# Reading an antibody interface, one mutant at a time

The starting design is an antibody Fv modelled against the Defence against restriction A C-terminal domain-containing protein. The target sequence may represent just one domain.

Target: MKYKYYSLERPVMPGTYPKPKDNPAMLIHNFNSREYVPEIGRMACGYIEYDKPLENKDIDGYELMPAAFFS

Starting design: VH: EVQLVESGGGLVQPGRSLTLSCGASGFTFSGASMHWVRQAPGKGLEWVSGISKAGDVTGYADSVKGRFIISRDNAKNSLYLHMRSLTAEDTALYYCAKLAVRRRSAYYALDYWGQGTLVTVSS VL: QSVLTQPPSVSAAPGQKVAISCSGSTSNIGSSSVSWYQQFPGTAPKLLLYDNNKRPSGIPDRFSGSKSGTSATLGITGLQTGDEAVYFCSTFDVGEKALLFGGGTKLTVL

Structure prediction before any mutation:
């Protein structure tokens, strides 16, 4: 199962996403520009997927938002 | 100050349809996703359906998919649940609930609830 | 749709403390923050805690929450008879794309 997180403030690039132990980033996709994302109800710059969920400290600290269904 | 008032519940026969309404006040309705949660008599809470603030994303519990339709009218500050093909399993108190507006953290908190409208499905 | 696992009931004397557990899986508690609701008989549920451990305005600090792995815990200290209610945990399941509730825990203060 894949765990998807939107980057709210910036494109996903080195230094902008967490690298938890034994949980490497599996997929990175940046939008061409800031884009409205219906499933989170806000603007985002791209997203990143992991094989395991991120901890809240990493989600908050890197200004990520889990793919949400109703925002 | 926030108020959610459900209406439209009642006694209906199995196989019939019913539309529930929820009137909202005291907050920017178009800025919040809205949800229906039901509670069968003497039982726990069951999420039924949710709708995004713009209405462009909807979701349903498996038990109601294909039978229920959630909708909203942001100009009227109103939330709706159109229920078809009702069965006794749908008998419950139906709550309208507001999802807390989120900024950074990803969490799902229903911060305001109505008092519910009772739907009884019986022969 | 999945139901989070809670004990059906817990009890303790006034002034004591209790912990109410909530068990789920990686796709729900393991990936999403937990909220707790308090429900008195004949009333709508009321948000008690959100984002695992945050209290809305008006909720005293004797209510606390934590999450570890796929489990969450509601702690209540300094129990009062007015705390008798049913307590529900809730979180989003990313696999089911649904908001889940626990089965509820009835707290008795005796």
């Amino acid at each position: 199962m894949k765990y998807k997180y939107y980057s709210l403030e910036r494109p996903v690039m080195p230094g902008t996403y967490p690298k938890p132990k034994d949980n490497p980033a599996m997929l990175i996709h940046n939008f061409n520009s800031r884009e409205y994302v219906p499933e989170i109800g806000r603007m985002a710059c791209g997203y990143i997927e992991y094989d395991k969920p991120l901890e809240n400290k990493d989600i908050d600290g890197y200004e990520l938002m889990p793919a949400a269904f109703f925002s | 100050e926030v108020q959610l008032v459900e209406s439209g519940g009642g006694l209906v026969q199995p196989g019939r349809s019913l539309t529930l309404s929820c009137g909202a006040s005291g907050f920017t309705f178009s800025g919040a996703s809205m949800h229906w949660v039901r509670q069968a008599p003497g039982k726990g809470l069951e999420w039924v359906s949710g709708i995004s603030k713009a209405g462009d994303v909807t979701g349903y519990a498996d038990s109601v998919k294909g039978r229920f339709i959630i909708s909203r009218d942001n100009a009227k500050n109103s939330l709706y649940l159109h229920m078809r093909s009702l069965t006794a399993e749908d008998t419950a108190l139906y709550y309208c609930a507001k999802l807390a507006v989120r900024r950074r953290s990803a969490y799902y908190a229903l911060d305001y609830w109505g008092q519910g409208t009772l739907v009884t499905v019986s022969s | 749709q999945s139901v989070l696992t809670q004990p059906p009931s817990v009890s303790a004397a006034p002034g004591q403390k209790v912990a109410i557990s909530c068990s789920g899986s990686t796709s729900n508690i393991g990936s999403s923050s937990v909220s707790w609701y308090q429900q008195f008989p004949g009333t709508a549920p009321k948000l008690l805690l959100y984002d695992n451990n945050k209290r809305p305005s008006g909720i005293p600090d004797r209510f606390s929450g934590s999450k570890s792995g796929t489990s969450a815990t509601l702690g209540i200290t300094g129990l009062q008879t007015g705390d008798e209610a049913v307590y529900f945990c809730s979180t989003f399941d990313v696999g089911e794309k649904a908001l889940l509730f626990g089965g509820g825990t009835k707290l008795t203060v005796l």

Numbering runs sequentially along each chain, and "heavy" or "light" marks an antibody residue. Both antibody chains gather around Phe69 and Phe70 in the target's tail. Heavy CDR-H2 lies against target Pro38 and Gly41, CDR-H3 reaches target Asp60, Glu63 and Pro66, and light CDR-L1 meets target Tyr3, Pro53 and Asn56.

All structures and binding changes here are computed, and none has been checked by measurement. Each mutant is made from and compared with the template, the best design so far.

## Mutant 1

Q: Is predicted binding lost with heavy Y108N?

A: Yes, it declines sharply. Heavy Tyr108 in CDR-H3 rests against target Ala68 and hydrogen-bonds to the backbone of target Phe69. The mutant cannot be placed reliably on the target. Asparagine can form hydrogen bonds, but probably lacks the reach and surface of the ring.

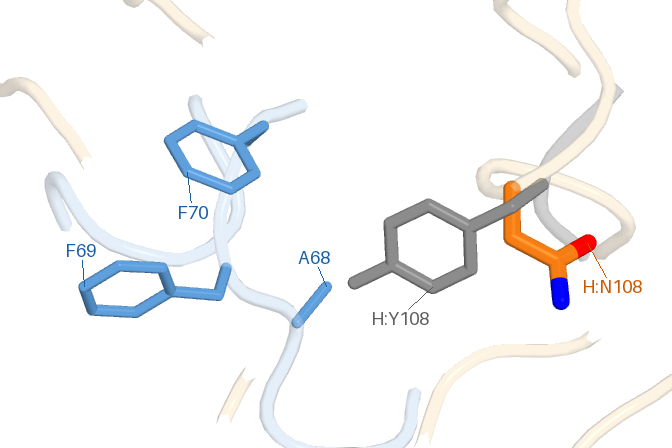
Heavy Y108N overlaid on the template's pose near target Ala68, Phe69 and Phe70, with the old side chain gray, the new one orange and target residues blue. Throughout, dashed lines are the polar contacts of just the one model drawn; the text counts only contacts that most of the models share.

## Mutant 2

Q: What does light S33L + light K97T do to the modelled interaction?

A: It loosens the interaction greatly. Light Ser33 in CDR-L1 hydrogen-bonds to target Asn56, and light Lys97 in CDR-L3 lies against target Phe69. Leucine has no hydroxyl and threonine is much shorter than lysine, so either could be responsible. No dependable pose emerges.

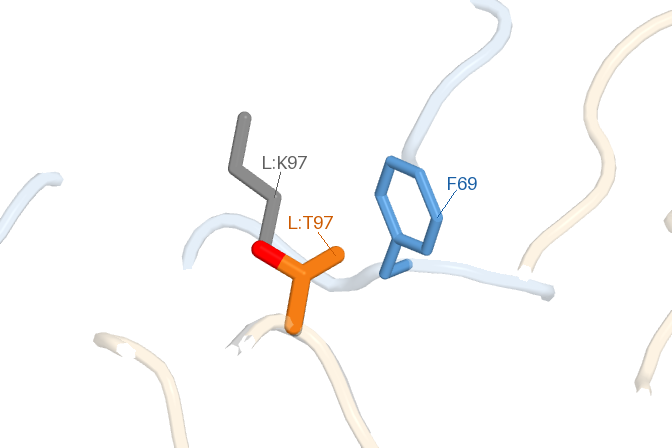
Light K97T overlaid on the template's pose beside target Phe69.

## Mutant 3

Q: Is heavy K53T expected to out-bind the template?

A: No, it falls short. Heavy Lys53 in CDR-H2 touches target Gly41 and hydrogen-bonds to its backbone. Threonine may be too short to reach that strand, although the mutant's placement is uncertain.

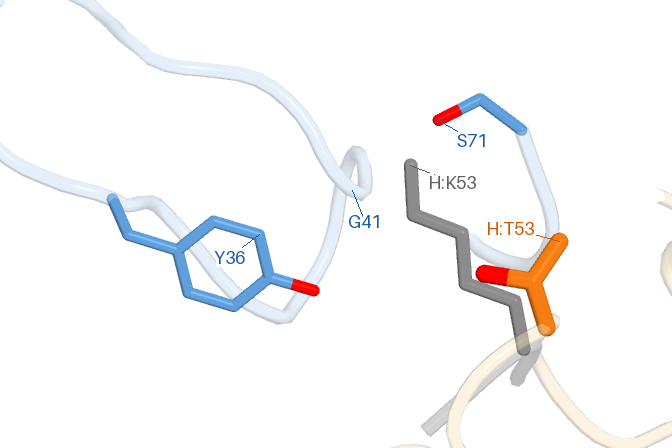
Heavy K53T with target Tyr36, Gly41 and Ser71.

## Mutant 4

Q: What is the net effect of light S31M on predicted binding?

A: A large net loss. Light Ser31 in CDR-L1 nestles against target Tyr3 and Pro53. Such neighbours might suit a hydrophobic side chain, yet the mutant finds no convincing pose. Methionine may need more room than the site offers.

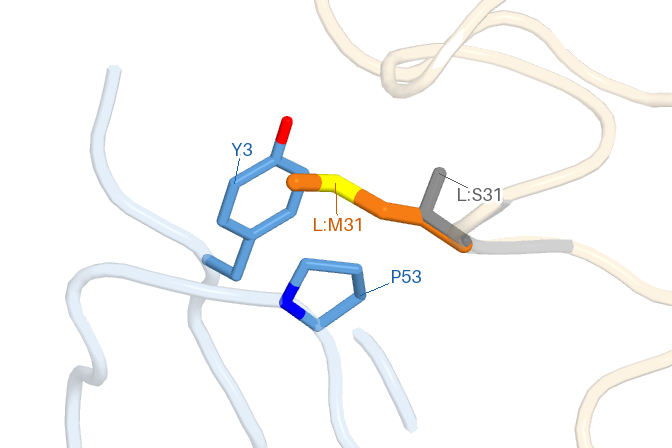
Light S31M overlaid on the template's pose near target Tyr3 and Pro53.

## Mutant 5

Q: Does heavy S105K + heavy Y108Q cost any predicted binding?

A: Yes, a great deal. Heavy Ser105 in CDR-H3 hydrogen-bonds to target Asp60, while heavy Tyr108 holds target Ala68 and Phe69. Lysine could in principle pair with the aspartate, but no reliable pose supports that. Losing the ring again is a plausible cause, though the lysine may also contribute.

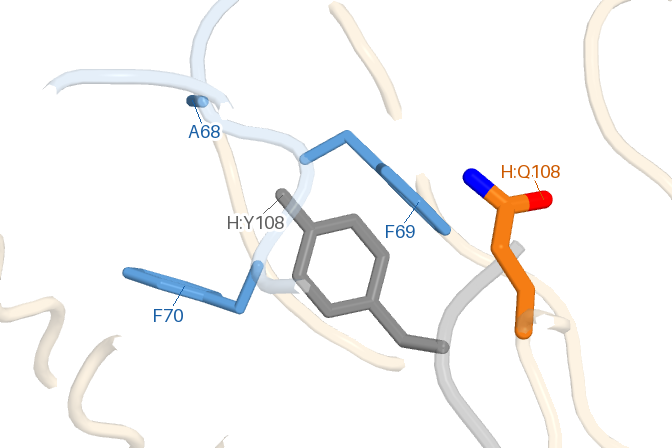
Heavy Y108Q with target Ala68, Phe69 and Phe70.

## Mutant 6

Q: How does heavy S52N + heavy A106T affect the modelled interaction?

A: It tightens the interaction, and this mutant becomes the template. In CDR-H2, heavy Ser52 only grazes target Phe70, whereas asparagine hydrogen-bonds to the backbone of target Pro38. In CDR-H3, heavy Ala106 touches target Pro66, whereas threonine sits against the target helix at Asn56, Ile59 and Asp60 and hydrogen-bonds to Asp60. Its methyl and hydroxyl seem suited to this partly hydrophobic, partly polar surface.

The pose also shifts. Heavy Trp47 moves from target Phe70 to Phe69, and heavy Ser105 and light Gly30 bond to the backbones of target Leu64 and Asn56, respectively. Heavy Arg103 loses its bond to target Arg42, and heavy Tyr108 leaves target Ala68. Neither replacement can take sole credit.

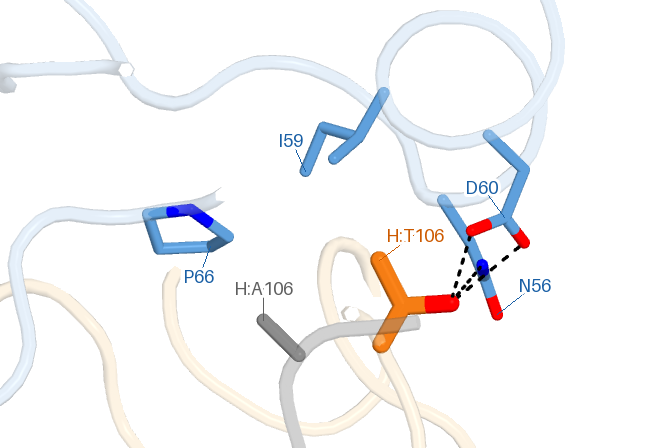
Heavy A106T with target Asn56, Ile59, Asp60 and Pro66.

## Mutant 7

Q: Can heavy T58S + heavy R102W out-bind the template in the prediction?

A: No, it falls far short. Heavy Thr58 in CDR-H2 only brushes target Phe69, but heavy Arg102 in CDR-H3 bonds to the backbone of target Phe70 and touches Ser71. A rigid, uncharged tryptophan may suit the target's chain end poorly. With paired replacements and no trustworthy pose, that remains an inference.

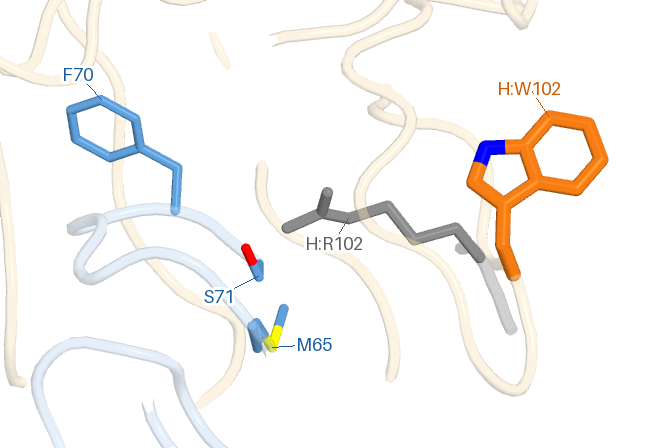
Heavy R102W with target Met65, Phe70 and Ser71.

## Mutant 8

Q: What net change in binding is predicted for heavy T58E + light G30R?

A: A net gain, and both replacements join the template. Light Arg30 in CDR-L1 keeps glycine's backbone hydrogen bond with target Asn56, and its side chain lies along target Glu55 to form a salt bridge. Heavy Glu58, like the threonine before it, hardly meets target Phe69. The new charge pair is the likelier explanation, though it is not tested alone.

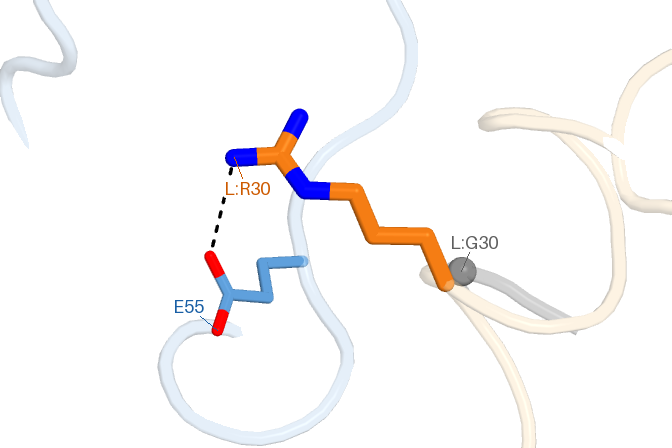
Light G30R with target Glu55.

## Mutant 9

Q: Is predicted binding lost with heavy S105A?

A: No, it is about the same, and the template keeps its serine. Alanine gives up the hydrogen bond to the backbone of target Leu64 but still touches Met65. Meanwhile, heavy Arg102 gains a bond to the backbone of target Phe70. The hydroxyl appears dispensable, or its loss is offset.

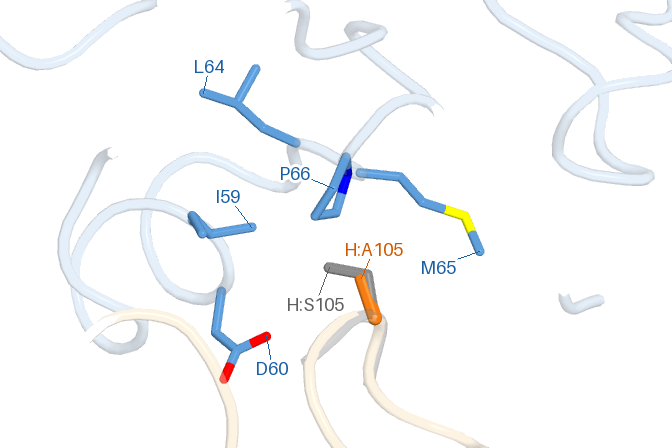
Heavy S105A with target Asp60, Leu64 and Met65.

## Mutant 10

Q: What does heavy S33E + light S27T do to the computed interaction?

A: It loosens the interaction. In CDR-H1, heavy Glu33 keeps serine's contact with target Phe70 and adds hydrogen bonding to Ser71. In CDR-L1, light Thr27 rests on target Tyr3, where serine only skims Pro53. Further hydrogen bonds appear elsewhere, but light Lys97 loses a salt bridge with target Glu39. That loss, or the cost of stripping water from glutamate, may outweigh the gains; the contacts alone do not settle it.

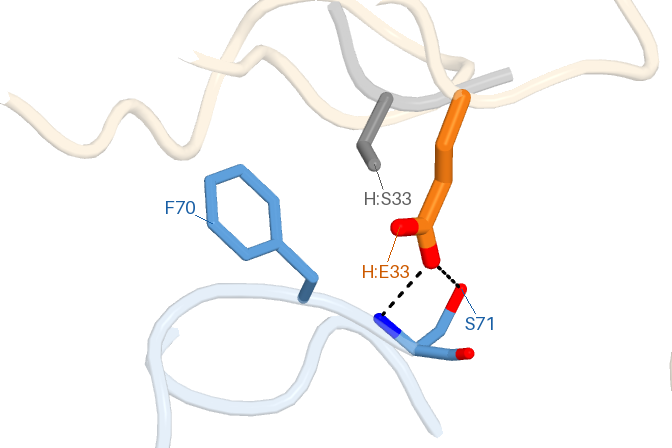
Heavy S33E with target Phe70 and Ser71.

## Mutant 11

Q: Is light S32T predicted to out-bind the template?

A: Yes, and it becomes the new template. Light Ser32 in CDR-L1 scarcely reaches target Asn56, while threonine settles against target Phe69. The added methyl probably supplies hydrophobic contact with little extra bulk.

Elsewhere, heavy Leu99 meets target Ser71, and light Ser31 and light Lys67 gain contact with target Asn56. Heavy Arg104 loses touch with target Asp60, and light Lys97 loses its bond to the backbone of target Ala67.

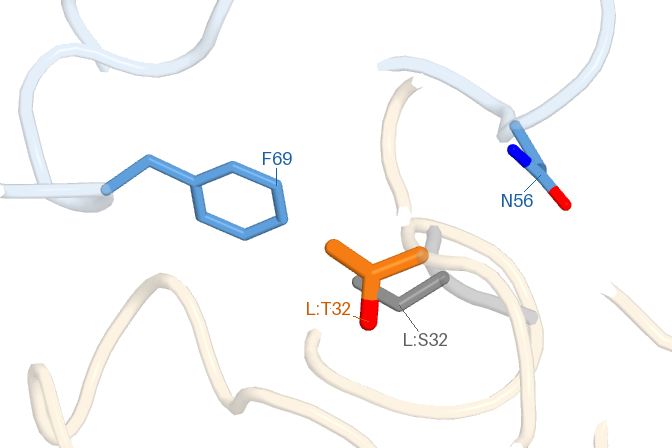
Light S32T with target Asn56 and Phe69.

## Mutant 12

Q: What is the net effect of heavy R103G + heavy Y108F on modelled binding?

A: A net loss. Heavy Gly103 in CDR-H3 preserves the backbone hydrogen bond to target Arg42. Heavy Phe108 still lies against target Phe69 but lacks tyrosine's bond to the Phe70 backbone, and light Phe92 leaves target Ala68. The missing hydroxyl may matter, as may the flexibility glycine adds to the loop.

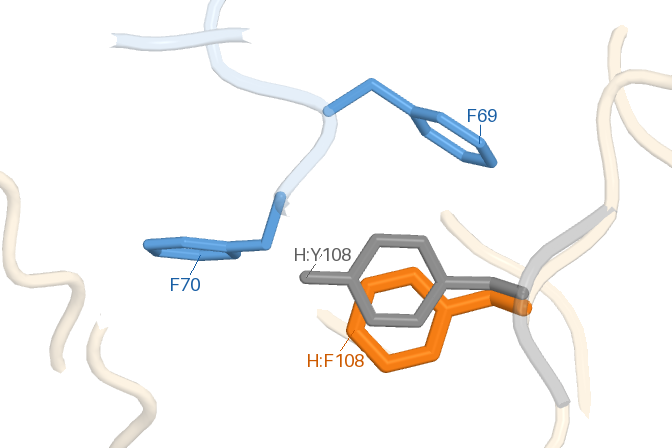
Heavy Y108F with target Phe69 and Phe70.

## Mutant 13

Q: Is binding expected to suffer with heavy S33R + heavy R103N?

A: Yes, it declines. Heavy Arg33 presses against target Phe70 and Ser71, which serine only grazes, but heavy Asn103 loses the backbone bond to target Arg42. Other contacts rearrange, with light Ser33 losing its bond to target Asn56 and light Lys67 its packing there. Fuller contact at the tail apparently does not repay these losses.

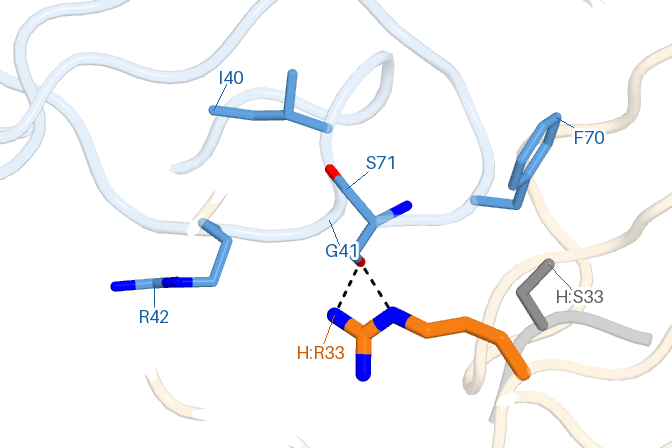
Heavy S33R with target Arg42, Phe70 and Ser71.

## Mutant 14

Q: How does heavy R103H + heavy Y108I change the predicted interaction?

A: It loosens the interaction greatly. In the template, heavy Arg103 bonds through its backbone to target Arg42, and heavy Tyr108 engages target Phe69 and Phe70. The mutant has no well-defined pose. Isoleucine offers neither ring nor hydroxyl, which fits the earlier losses at this position, although histidine may share the blame.

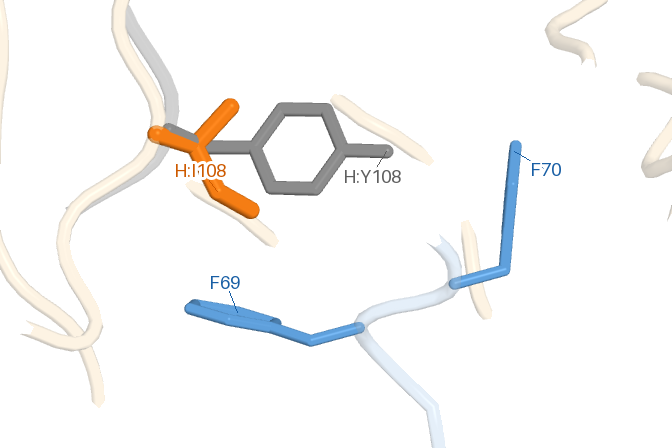
Heavy Y108I overlaid on the template's pose near target Phe69 and Phe70.

## Mutant 15

Q: Can heavy S105K + light V94W out-bind the template in the model?

A: No, it falls far short. Heavy Ser105 now only skims target Asp60 and Met65, while light Val94 in CDR-L3 fits against target Tyr3 and Pro66. Both replacements add considerable bulk, so crowding is plausible, but the mutant's placement is too uncertain to show it.

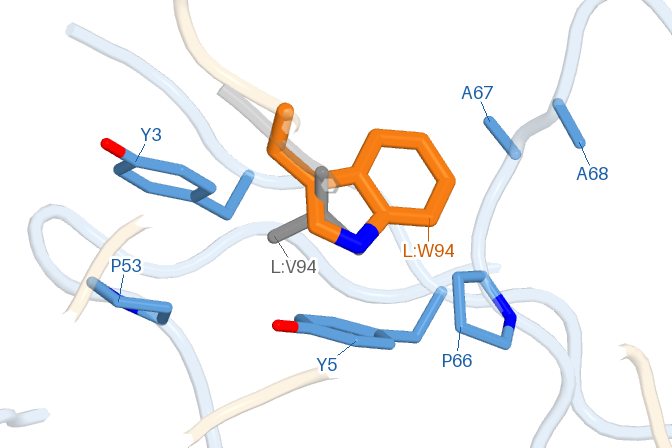
Light V94W with target Tyr3, Tyr5, Pro53 and Pro66.

## Mutant 16

Q: What net effect on binding is computed for heavy T106Y + light F92I?

A: A large net loss. Heavy Tyr106 keeps the backbone bond to target Asp60 but lies against Met65 and Pro66, giving up threonine's side-chain bonds to Asn56 and Asp60. In CDR-L3, light Ile92 retains target Phe69 but loses Ala68. Tyrosine seems too large for the site on the helix, and isoleucine may cover the tail less well.

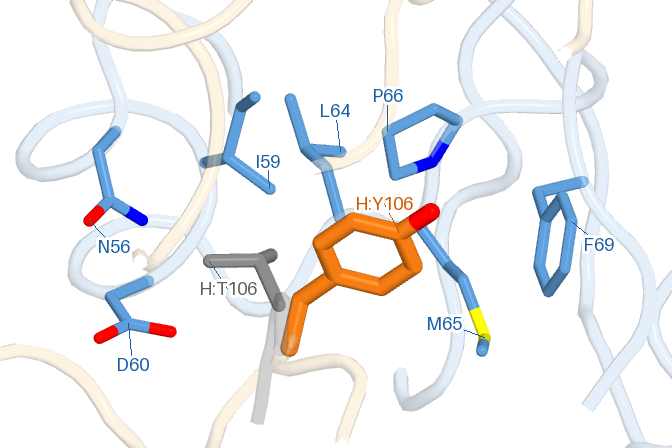
Heavy T106Y with target Asn56, Ile59, Asp60, Met65 and Pro66.

## Mutant 17

Q: Is predicted binding lost with light S31D + light T32N?

A: Yes, it drops steeply. Light Ser31 bonds to the backbones of target Leu54 and Asn56, and light Thr32 touches target Phe69. No credible pose is found. Aspartate may be unwelcome near target Glu55, and asparagine lacks threonine's methyl.

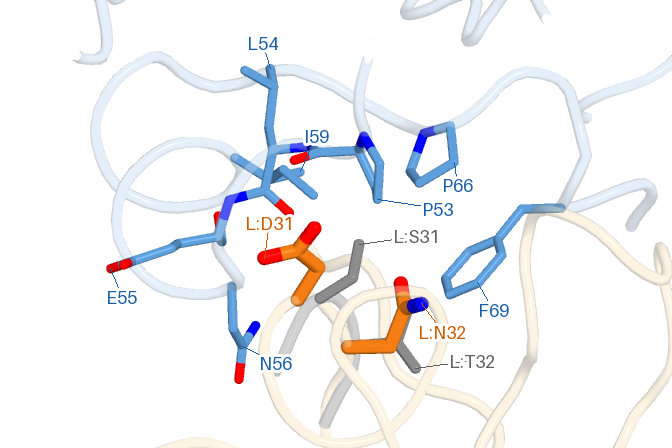
Light S31D + light T32N overlaid on the template's pose near target Leu54, Glu55, Asn56 and Phe69.

## Mutant 18

Q: What does light T32N + light F92M do to the modelled interaction?

A: It loosens the interaction greatly. Both positions let go of target Phe69: light Asn32 merely brushes target Pro66, and light Met92 also leaves target Ala68, meeting Phe70 instead. Heavy Thr106 and light Ser31 lose hydrogen bonds to target Asn56, and heavy Leu99 parts from target Ser71. Disturbed packing at the tail seems to spread to the helix.

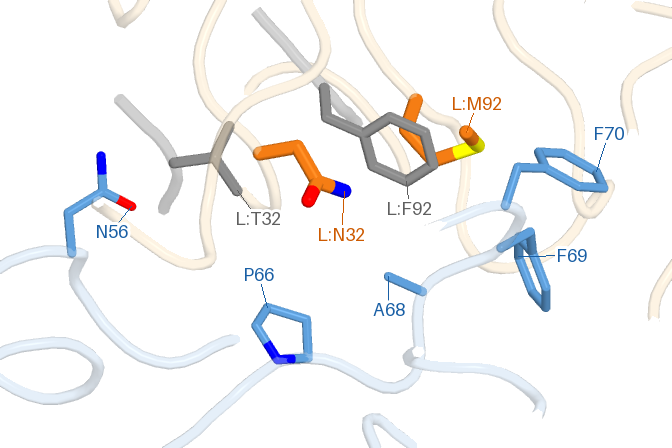
Light T32N + light F92M with target Asn56, Pro66, Ala68, Phe69 and Phe70.

## The final design

The best design is mutant 11, carrying heavy S52N + T58E + A106T and light G30R + S32T. It is predicted to bind far better than the starting design, and its interface is modelled with confidence.

Final design: VH: EVQLVESGGGLVQPGRSLTLSCGASGFTFSGASMHWVRQAPGKGLEWVSGINKAGDVEGYADSVKGRFIISRDNAKNSLYLHMRSLTAEDTALYYCAKLAVRRRSTYYALDYWGQGTLVTVSS VL: QSVLTQPPSVSAAPGQKVAISCSGSTSNIRSTSVSWYQQFPGTAPKLLLYDNNKRPSGIPDRFSGSKSGTSATLGITGLQTGDEAVYFCSTFDVGEKALLFGGGTKLTVL

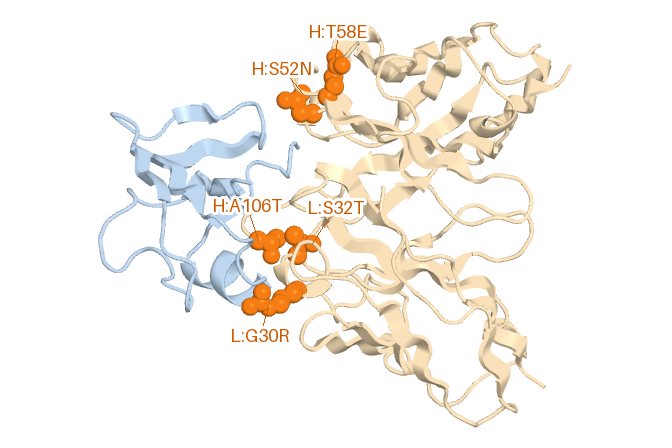
The whole final complex, with the target pale blue, the binder pale orange and side chains that differ from the start as orange spheres.

## What this target wants

At the target's tail, the predictions favor aromatic and compact hydrophobic contacts. Heavy Tyr108, light Phe92 and light Thr32 surround target Phe69, while heavy His35, Trp47 and Val57 meet target Phe70. Every mutant that replaces heavy Tyr108 fares worse, and light Thr32 is the only gain traced to a single replacement.

Around target Asn56 and Asp60, they favor small hydrogen-bonding side chains, as at heavy Thr106 and light Ser31 and Ser33. Positive residues complement the nearby acids, with light Arg30 at target Glu55 and heavy Arg104 at target Glu63. Heavy Asn52 and Lys53 supply donors long enough to reach the target backbone at Pro38 and Gly41.

The predictions disfavor bulk at light position 31. Paired replacements suggest, less firmly, avoiding large side chains at heavy 105 and 106 and light 94, charge at heavy 33, asparagine at light 32, and loss of heavy Arg102 or Arg103. Overall, they favor additions that keep both the tail and the helix engaged.